# An antibody Fv against an AlpA family regulator

The target is an AlpA family transcriptional regulator from Actinomycetes, possibly a single domain of it.

Target sequence: MSEFGEFVGGAEIGRLFGISRQRVYQLTSRADFPEPVAQLAMGNVWRTEDVRGWARNHGRAMPGDDPV

Starting Fv, with heavy (HC) and light (LC) chains each numbered sequentially: VH: EVQLVQSGGDLVQPGGSLRLSCAVSGFTISDYVMTWVRQAPGRGLEWVSLIDYSGKTYYADSVKGRFTISRDNSKNTLYLQMNSLRVEDTAVYYCARLGRYRGGSGGLAYWGQGTLVTVSS VL: DIQMTQSPSALSASVGDRVTITCQASQDVDTYLNWYQQKPGKAPKLLIYDASKLHTGVPSRFSGGGSGTDFTFTISSLQPEDIATYYCHQTDDYPWTFGQGTKVELK

Folding the sequences together gives this model.
């Protein structure tokens, strides 16, 4: 079963990558990070599969990924 | 067991063409970033080309327009098509796979055995 | 393009010595910096990823540090099997680039 739904915010990305809130802001501000699908008052929303693809491109594991 | 088995190295004349293959096992090639890295005799490592998870390709300036990276997911195989070969393309060519790690960004954890390409008159 | 400059290009050391290699990036690469060991006739072997993290199975005498533009790689007590060439590698942006290498020899 998936631990996360179709969409994730900054807090979810932090848990997915195992990184701090500050590190999430740094990563999501990169030019190559996926475009959010929504920009809400409480923060950006991304499609989980877009974030997974970006993570794979940078050698970052998420829950449900194959072992190293 | 992850394995990257290379083939296709040869001696070719300048202006010639050659296709390198990297057959992988122990993982699904389309799930990972794959790259080619070369090393001229007695020289350091030089990144050549990469195909990312989404299938987008990238090239070093020295090979743009001449080399094409591709993968065949049904054969679990990475290719490097090399056209308009030059003497300076002479090198051992390695295929490699990006590792995947929690908490940090990975490096090239798995490498093929290397194959020699010699471009000579 | 991001240039990676290693220092020194070569060094000689005795078994048991601490060995330090530096790598400088021409622009900020965050922690996207890896270290590899390569022995003659062999493919490179990943030692350190994400600037400071030890790849599985790598002996603890190897370590890495730094972020941004200045990085260090250390062998705390050189062993005979550590004689090799070492490369840094940035993966912050394409084209990915390697340092020119540091050849480590026995004195």
């Amino acid at each position: 079963m998936s631990e996360f739904g179709e969409f994730v915010g900054g807090a979810e990305i932090g848990r997915l990558f195992g990184i701090s809130r500050q590190r999430v802001y740094q990563l999501t501000s990169r030019a190559d990070f996926p475009e959010p699908v929504a920009q809400l008052a409480m923060g950006n929303v991304w499609r989980t599969e877009d974030v997974r693809g970006w993570a794979r491109n940078h050698g970052r594991a998420m829950p449900g990924d194959d072992p190293v | 067991e992850v394995q990257l088995v290379q083939s296709g190295g040869d001696l070719v004349q300048p202006g010639g063409s050659l296709r390198l293959s990297c057959a992988v096992s122990g993982f699904t090639i389309s799930d990972y970033v794959m790259t080619w890295v070369r090393q001229a005799p007695g020289r350091g490592l030089e990144w050549v080309s990469l195909i990312d998870y989404s299938g987008k390709t990238y090239y070093a300036d020295s090979v743009k327009g001449r080399f094409t990276i591709s993968r065949d997911n049904s054969k679990n195989t990475l290719y490097l098509q090399m056209n308009s070969l030059r003497v300076e393309d002479t090198a051992v060519y390695y295929c490699a796979r990006l590792g995947r790690y929690r908490g940090g960004s990975g490096g090239l954890a798995y490498w093929g055995q290397g194959t020699l390409v010699t471009v000579s008159s | 393009d991001i240039q990676m400059t290693q220092s020194p290009s070569a060094l000689s050391a005795s078994v048991g010595d601490r060995v330090t290699i530096t790598c400088q990036a021409s622009q900020d690469v965050d922690t996207y910096l890896n270290w590899y060991q390569q022995k003659p006739g062999k493919a490179p072997k990943l030692l350190i990823y994400d600037a400071s993290k030890l790849h599985t199975g790598v002996p603890s005498r190897f370590s890495g540090g730094g972020s941004g533009t200045d990085f260090t790689f250390t062998i705390s007590s050189l062993q005979p099997e550590d004689i090799a060439t070492y490369y840094c590698h940035q993966t912050d942006d394409y084209p990915w680039t390697f340092g020119q290498g540091t050849k480590v020899e026995l004195k």

All structures and binding effects described here are computed predictions, not laboratory measurements.

## The heavy chain at target residues G53 to G59

The first mutant carries HC L98I, in CDR-H3, where the leucine rests against target H58 and G59 at the end of a helix. It is predicted to be a much weaker hit than the running best, here the starting design. No reliable complex emerges. Isoleucine is as large and as hydrophobic as leucine but branches closer to the backbone, so shape probably matters here.

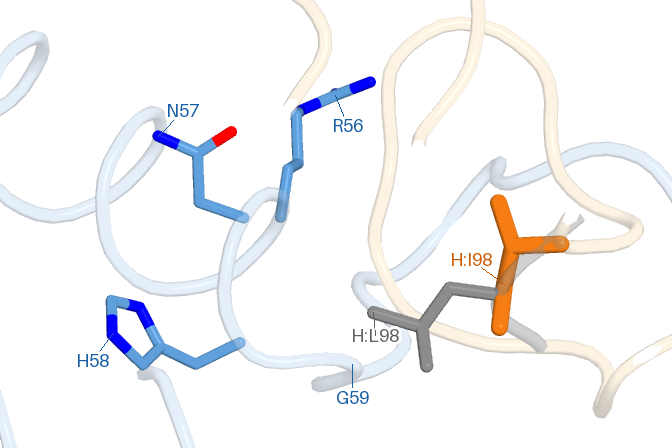
HC L98I beside target R56, N57, H58 and G59, with the old side chain gray, the new one orange and target residues blue. Each close-up shows one of several predicted models, with close polar atoms joined by dashes; only those that persist from model to model count as bonds in the text.

HC Y53E changes a CDR-H2 tyrosine that lies against target G53 and R56, hydrogen-bonds to R56 and makes a backbone hydrogen bond with N57. The edit makes predicted binding far weaker, and the antibody cannot be placed with confidence. Glutamate might pair with the target arginine, but it probably cannot replace a broad ring lying on the helix.

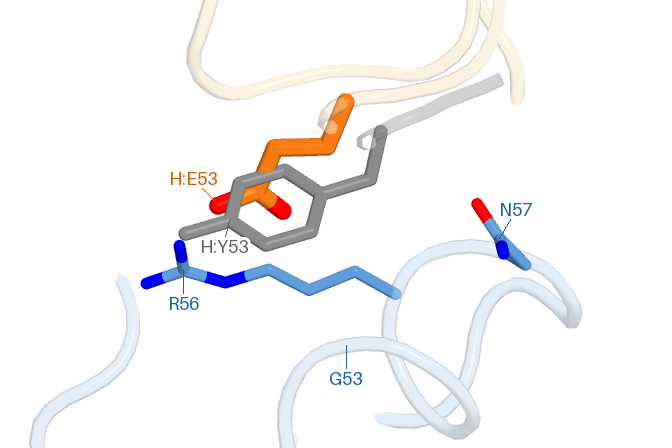
HC Y53E, laid onto the earlier design's pose, with target G53, R56 and N57.

HC D52V alters the neighboring aspartate, which sits against target N57. Modelling this edit suggests much poorer binding, with no dependable pose. Valine is branched and nonpolar, which may suit neither the target's amide nor the local structure of CDR-H2.

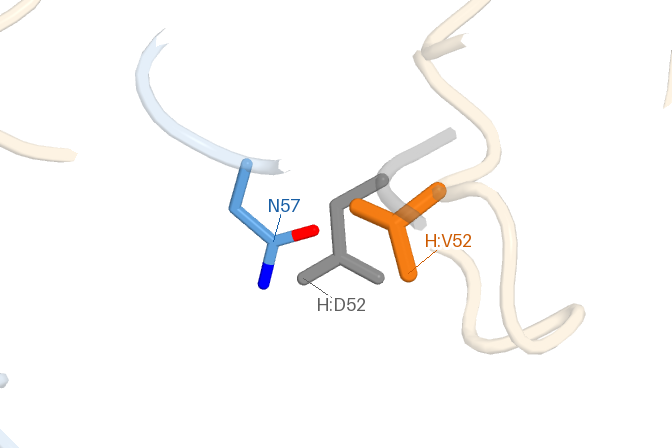
HC D52V next to target N57.

The binder is next altered by HC D52S, at the same contact with target N57. Its predicted grip is greatly loosened, and its position is again uncertain. Serine is polar but shorter and uncharged, so polarity alone appears insufficient.

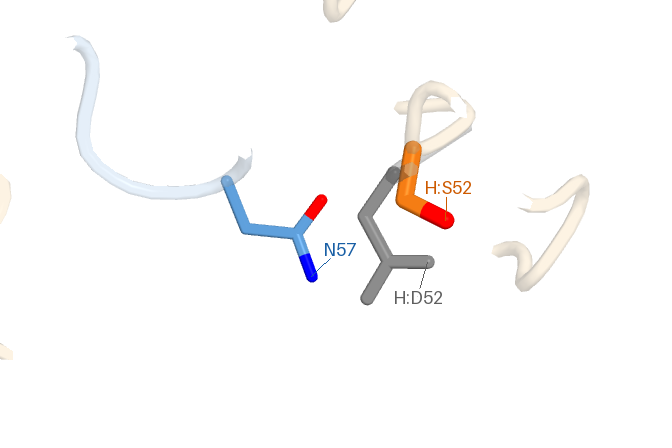
HC D52S next to target N57.

## Along CDR-H3

HC R100Q replaces an arginine that contacts target R56, G59 and A61, with its positive charge close to that of R56. This mutant is predicted to be a hit comparable to the running best. The glutamine keeps the same packing partners, and HC D31 gains a salt bridge with target R56. Relieving the repulsion seems to bring little by itself, and the edit is not carried forward.

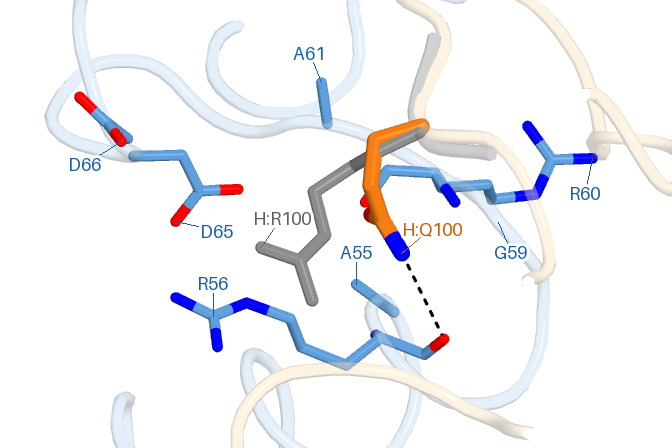
HC R100Q among target residues including R56, G59, A61 and D65.

HC S105R changes a serine that hydrogen-bonds to the backbone of target H58. It makes computed binding much weaker, leaving no trustworthy arrangement of the partners. A long, positive side chain may lack room here, and it could be repelled by nearby target arginines such as R60.

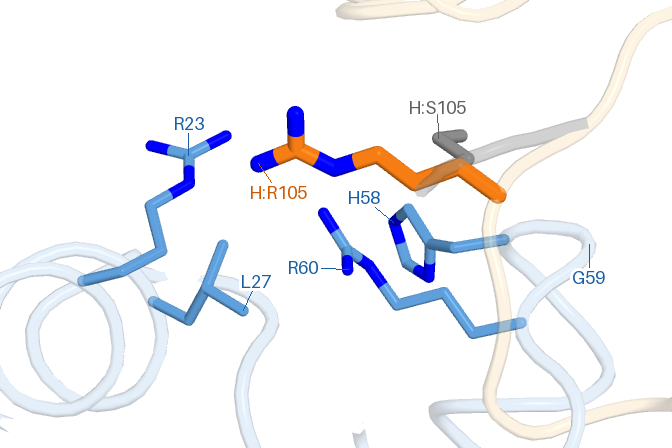
HC S105R, overlaid on the earlier pose, with target R23, L27, H58, G59 and R60.

HC G103R adds a side chain to a glycine whose backbone hydrogen-bonds to that of target F17. The prediction suggests far poorer binding, and the docking is unresolved. Glycine allows close approach and unusual backbone angles, and arginine could interfere with either.

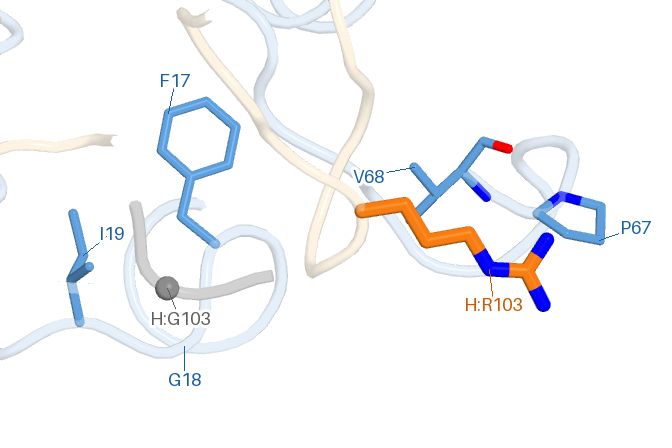
HC G103R, placed on the earlier pose, near target F17, G18 and I19.

The binder is altered by HC G104H, at a glycine that only grazes target G59 and R60. Its modelled grip is sharply loosened, with no convincing binding mode. Such light contact does not explain the loss, but the glycine may let the loop turn in a space too tight for a ring.

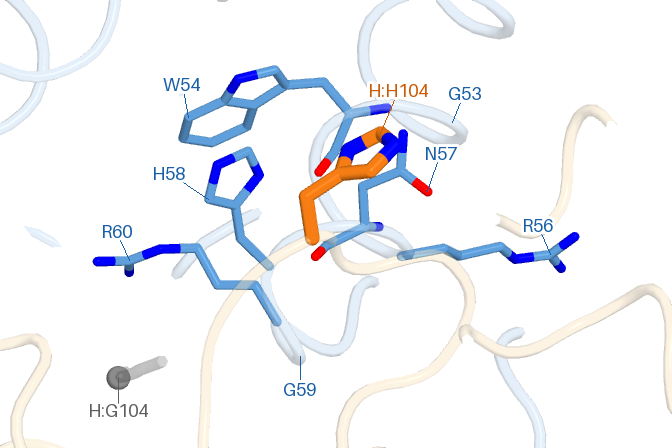
HC G104H, superimposed on the earlier pose, with target residues including H58, G59 and R60.

## Either side of target R56

HC D52G removes the aspartate side chain that meets target N57. The mutant is predicted to be a far weaker hit than the running best, and its placement is unreliable. Valine, serine and glycine all fare alike, which suggests that the aspartate's shape or charge is needed. It may also organize CDR-H2, though its contact with the target cannot establish that.

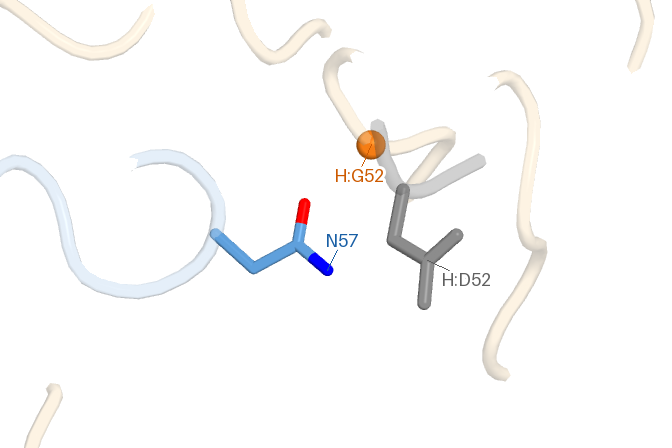
HC D52G next to target N57.

HC R100W returns to the arginine that lies against target R56, G59 and A61, close to the like charge of R56. The edit makes predicted binding stronger, and this mutant becomes the running best. Tryptophan keeps those packing contacts, reaches target D65 and forms a backbone-to-backbone hydrogen bond with target V68. Elsewhere, HC Y110 loses its hydrogen bond to the V68 backbone, and LC D92 loses its backbone hydrogen bond to target R30. Since glutamine also removed the charge without a gain, the benefit probably comes from hydrophobic packing and closer engagement of the target's tail.

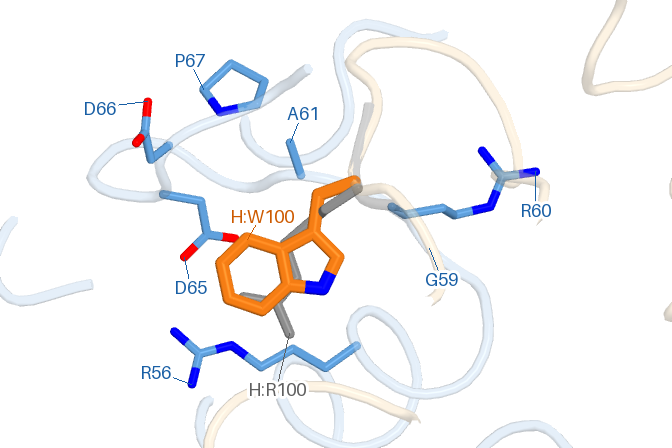
HC R100W with target residues including R56, G59, A61 and D65.

## The light chain at target R30

LC Y32D changes a CDR-L1 tyrosine that leans on target R30 and H58. Modelling it suggests better binding, so it joins HC R100W in the running best. The aspartate gives up the ring's packing and forms a salt bridge with target R30, while HC S105 loses its hydrogen bond to the target H58 backbone. Charge pairing apparently suits this loop arginine better than aromatic contact does. The result also implies that the serine's hydrogen bond is dispensable.

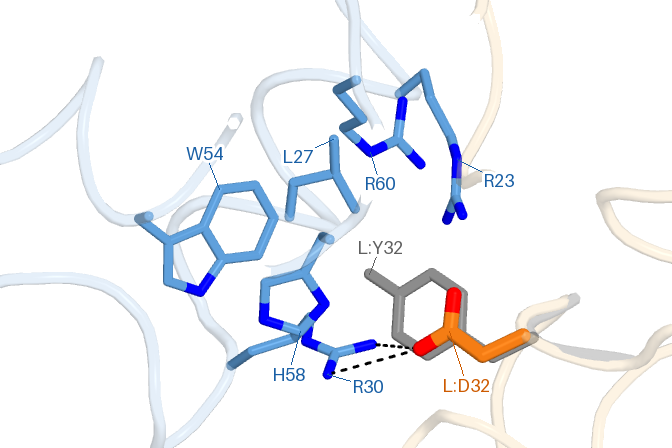
LC Y32D with target residues including R23, R30, H58 and R60.

## The heavy chain along the target's tail

The binder is altered by HC R102W, at an arginine that hydrogen-bonds to the backbones of target R15, L16 and A61 and also packs against A61. Its predicted grip stays about as it was. Tryptophan loses those hydrogen bonds but spreads over target L16, F17, G18, A61, M62 and P63. The wider packing seems to balance the lost polar contacts, and the arginine is retained.

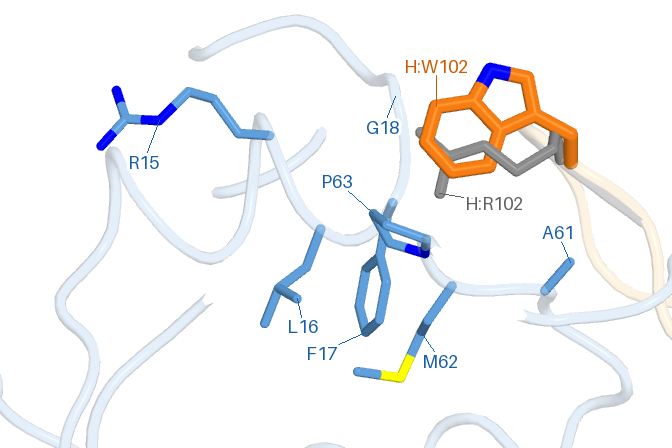
HC R102W between target R15 to G18 and A61 to P63.

HC Y32W enlarges a CDR-H1 tyrosine that just brushes target D66. This mutant is predicted to be a weaker hit than the running best. Tryptophan makes the same marginal contact, so the interface offers no clear explanation. The larger ring may disturb the antibody's own loops.

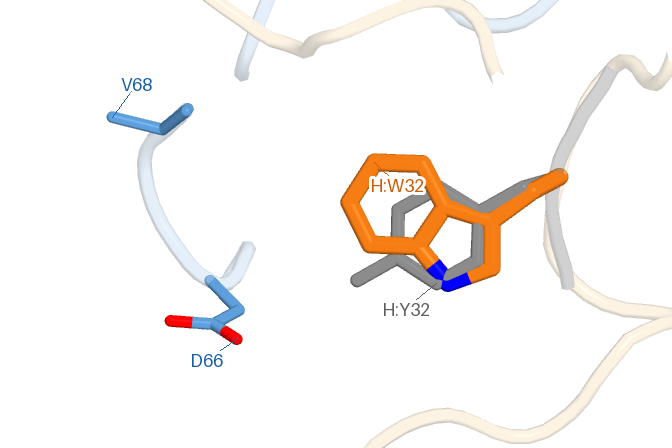
HC Y32W near target D66 and V68.

HC S105P edits a serine that now lies only lightly against target H58, G59 and R60. It makes predicted binding far weaker, and no credible pose is found. Proline restricts the backbone right beside HC G106, whose backbone bonds to target H58 and G59 in the starting design. Together with the arginine result, this suggests that the turn needs a small, adaptable residue.

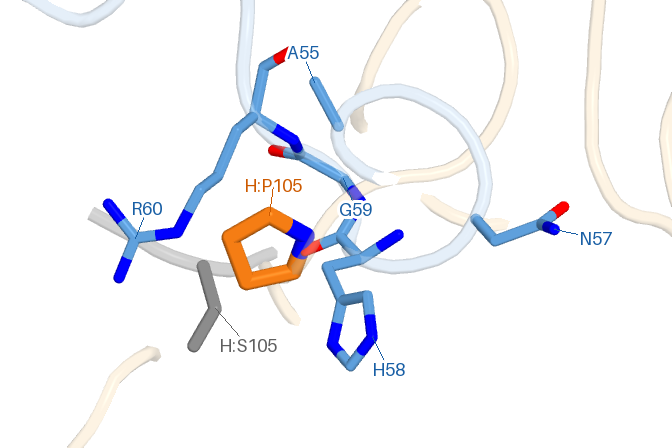
HC S105P, set onto the earlier pose, with target residues including H58, G59 and R60.

HC Y101F removes the hydroxyl from a tyrosine that packs against target V68 and forms backbone-to-backbone hydrogen bonds with target G59 and A61. The prediction suggests essentially unchanged binding. Phenylalanine preserves all these contacts, so the hydroxyl appears to add little. The running best keeps its tyrosine.

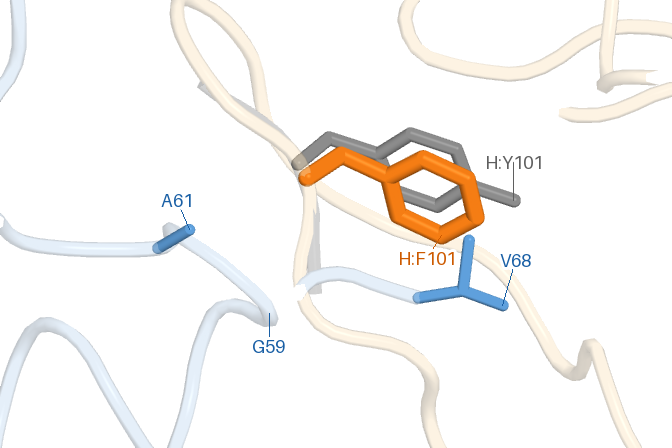
HC Y101F with target G59, A61 and V68.

The binder is altered by HC W100L, where the tryptophan covers target R56, G59, A61 and D65 and shares a backbone hydrogen bond with V68. Its predicted grip is tightened, and this mutant becomes the running best. Leucine keeps all those contacts, and HC D31 gains a backbone hydrogen bond with target R56. Meanwhile, HC Y53 loses its hydrogen bond to target R56, HC R102 loses its bond to the target A61 backbone, and a salt bridge from LC D30 to target R30 disappears. This mixed exchange does not fully explain the gain. The site seems to favor a hydrophobic side chain, and leucine may fit it more easily than the bulky indole.

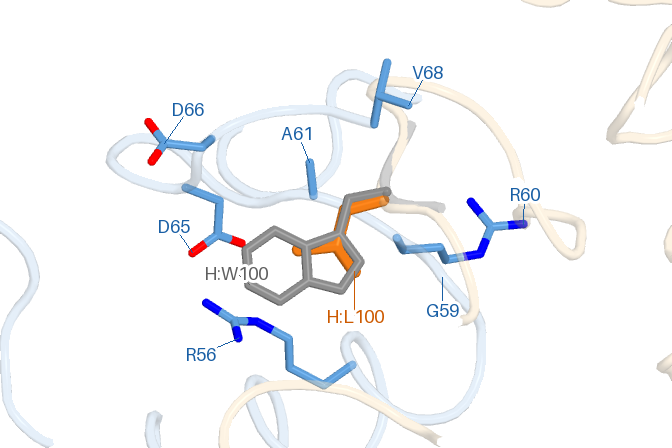
HC W100L among target residues including R56, G59, A61, D65 and V68.

## The interface as a whole

The best design overall carries HC R100L and LC Y32D relative to the start. It is predicted to bind far better than the starting Fv, with a confidently modelled interface.

Final sequence: VH: EVQLVQSGGDLVQPGGSLRLSCAVSGFTISDYVMTWVRQAPGRGLEWVSLIDYSGKTYYADSVKGRFTISRDNSKNTLYLQMNSLRVEDTAVYYCARLGLYRGGSGGLAYWGQGTLVTVSS VL: DIQMTQSPSALSASVGDRVTITCQASQDVDTDLNWYQQKPGKAPKLLIYDASKLHTGVPSRFSGGGSGTDFTFTISSLQPEDIATYYCHQTDDYPWTFGQGTKVELK

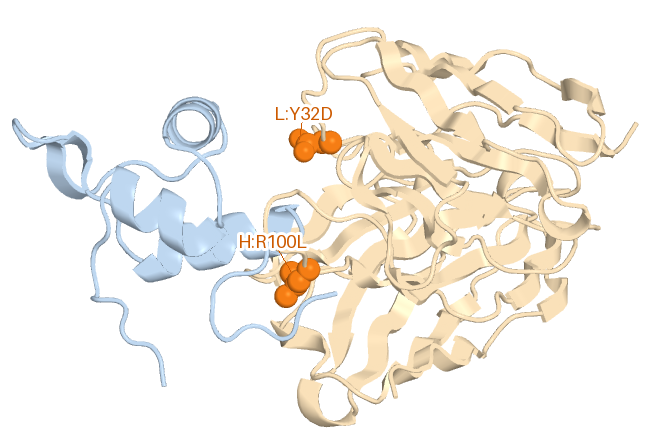
The final complex, with the target pale blue, the binder pale orange and the side chains that differ from the start as orange spheres.

The predictions favor a binder whose CDR-H3 follows the target's backbone, with HC Y101, G103 and G106 making main-chain hydrogen bonds to target F17, H58, G59 and A61. They favor leucine at HC 98 and a hydrophobic residue at HC 100, with leucine the best of those tried. Against the helix bearing target G53, R56 and N57, they favor keeping HC D52 and Y53. On the light chain they favor acidic side chains, with LC D30 pairing with target R23, and LC D32 and D92 with target R30. There is some freedom at HC 101, which accepts tyrosine or phenylalanine, and at HC 102, which accepts arginine or tryptophan.

The predictions argue against bulky or rigid residues in the HC G103, G104 and S105 turn, isoleucine at HC 98 and a larger ring at HC 32. They also disfavor small or nonpolar substitutes for HC D52, and trading the ring of HC Y53 for a negative charge.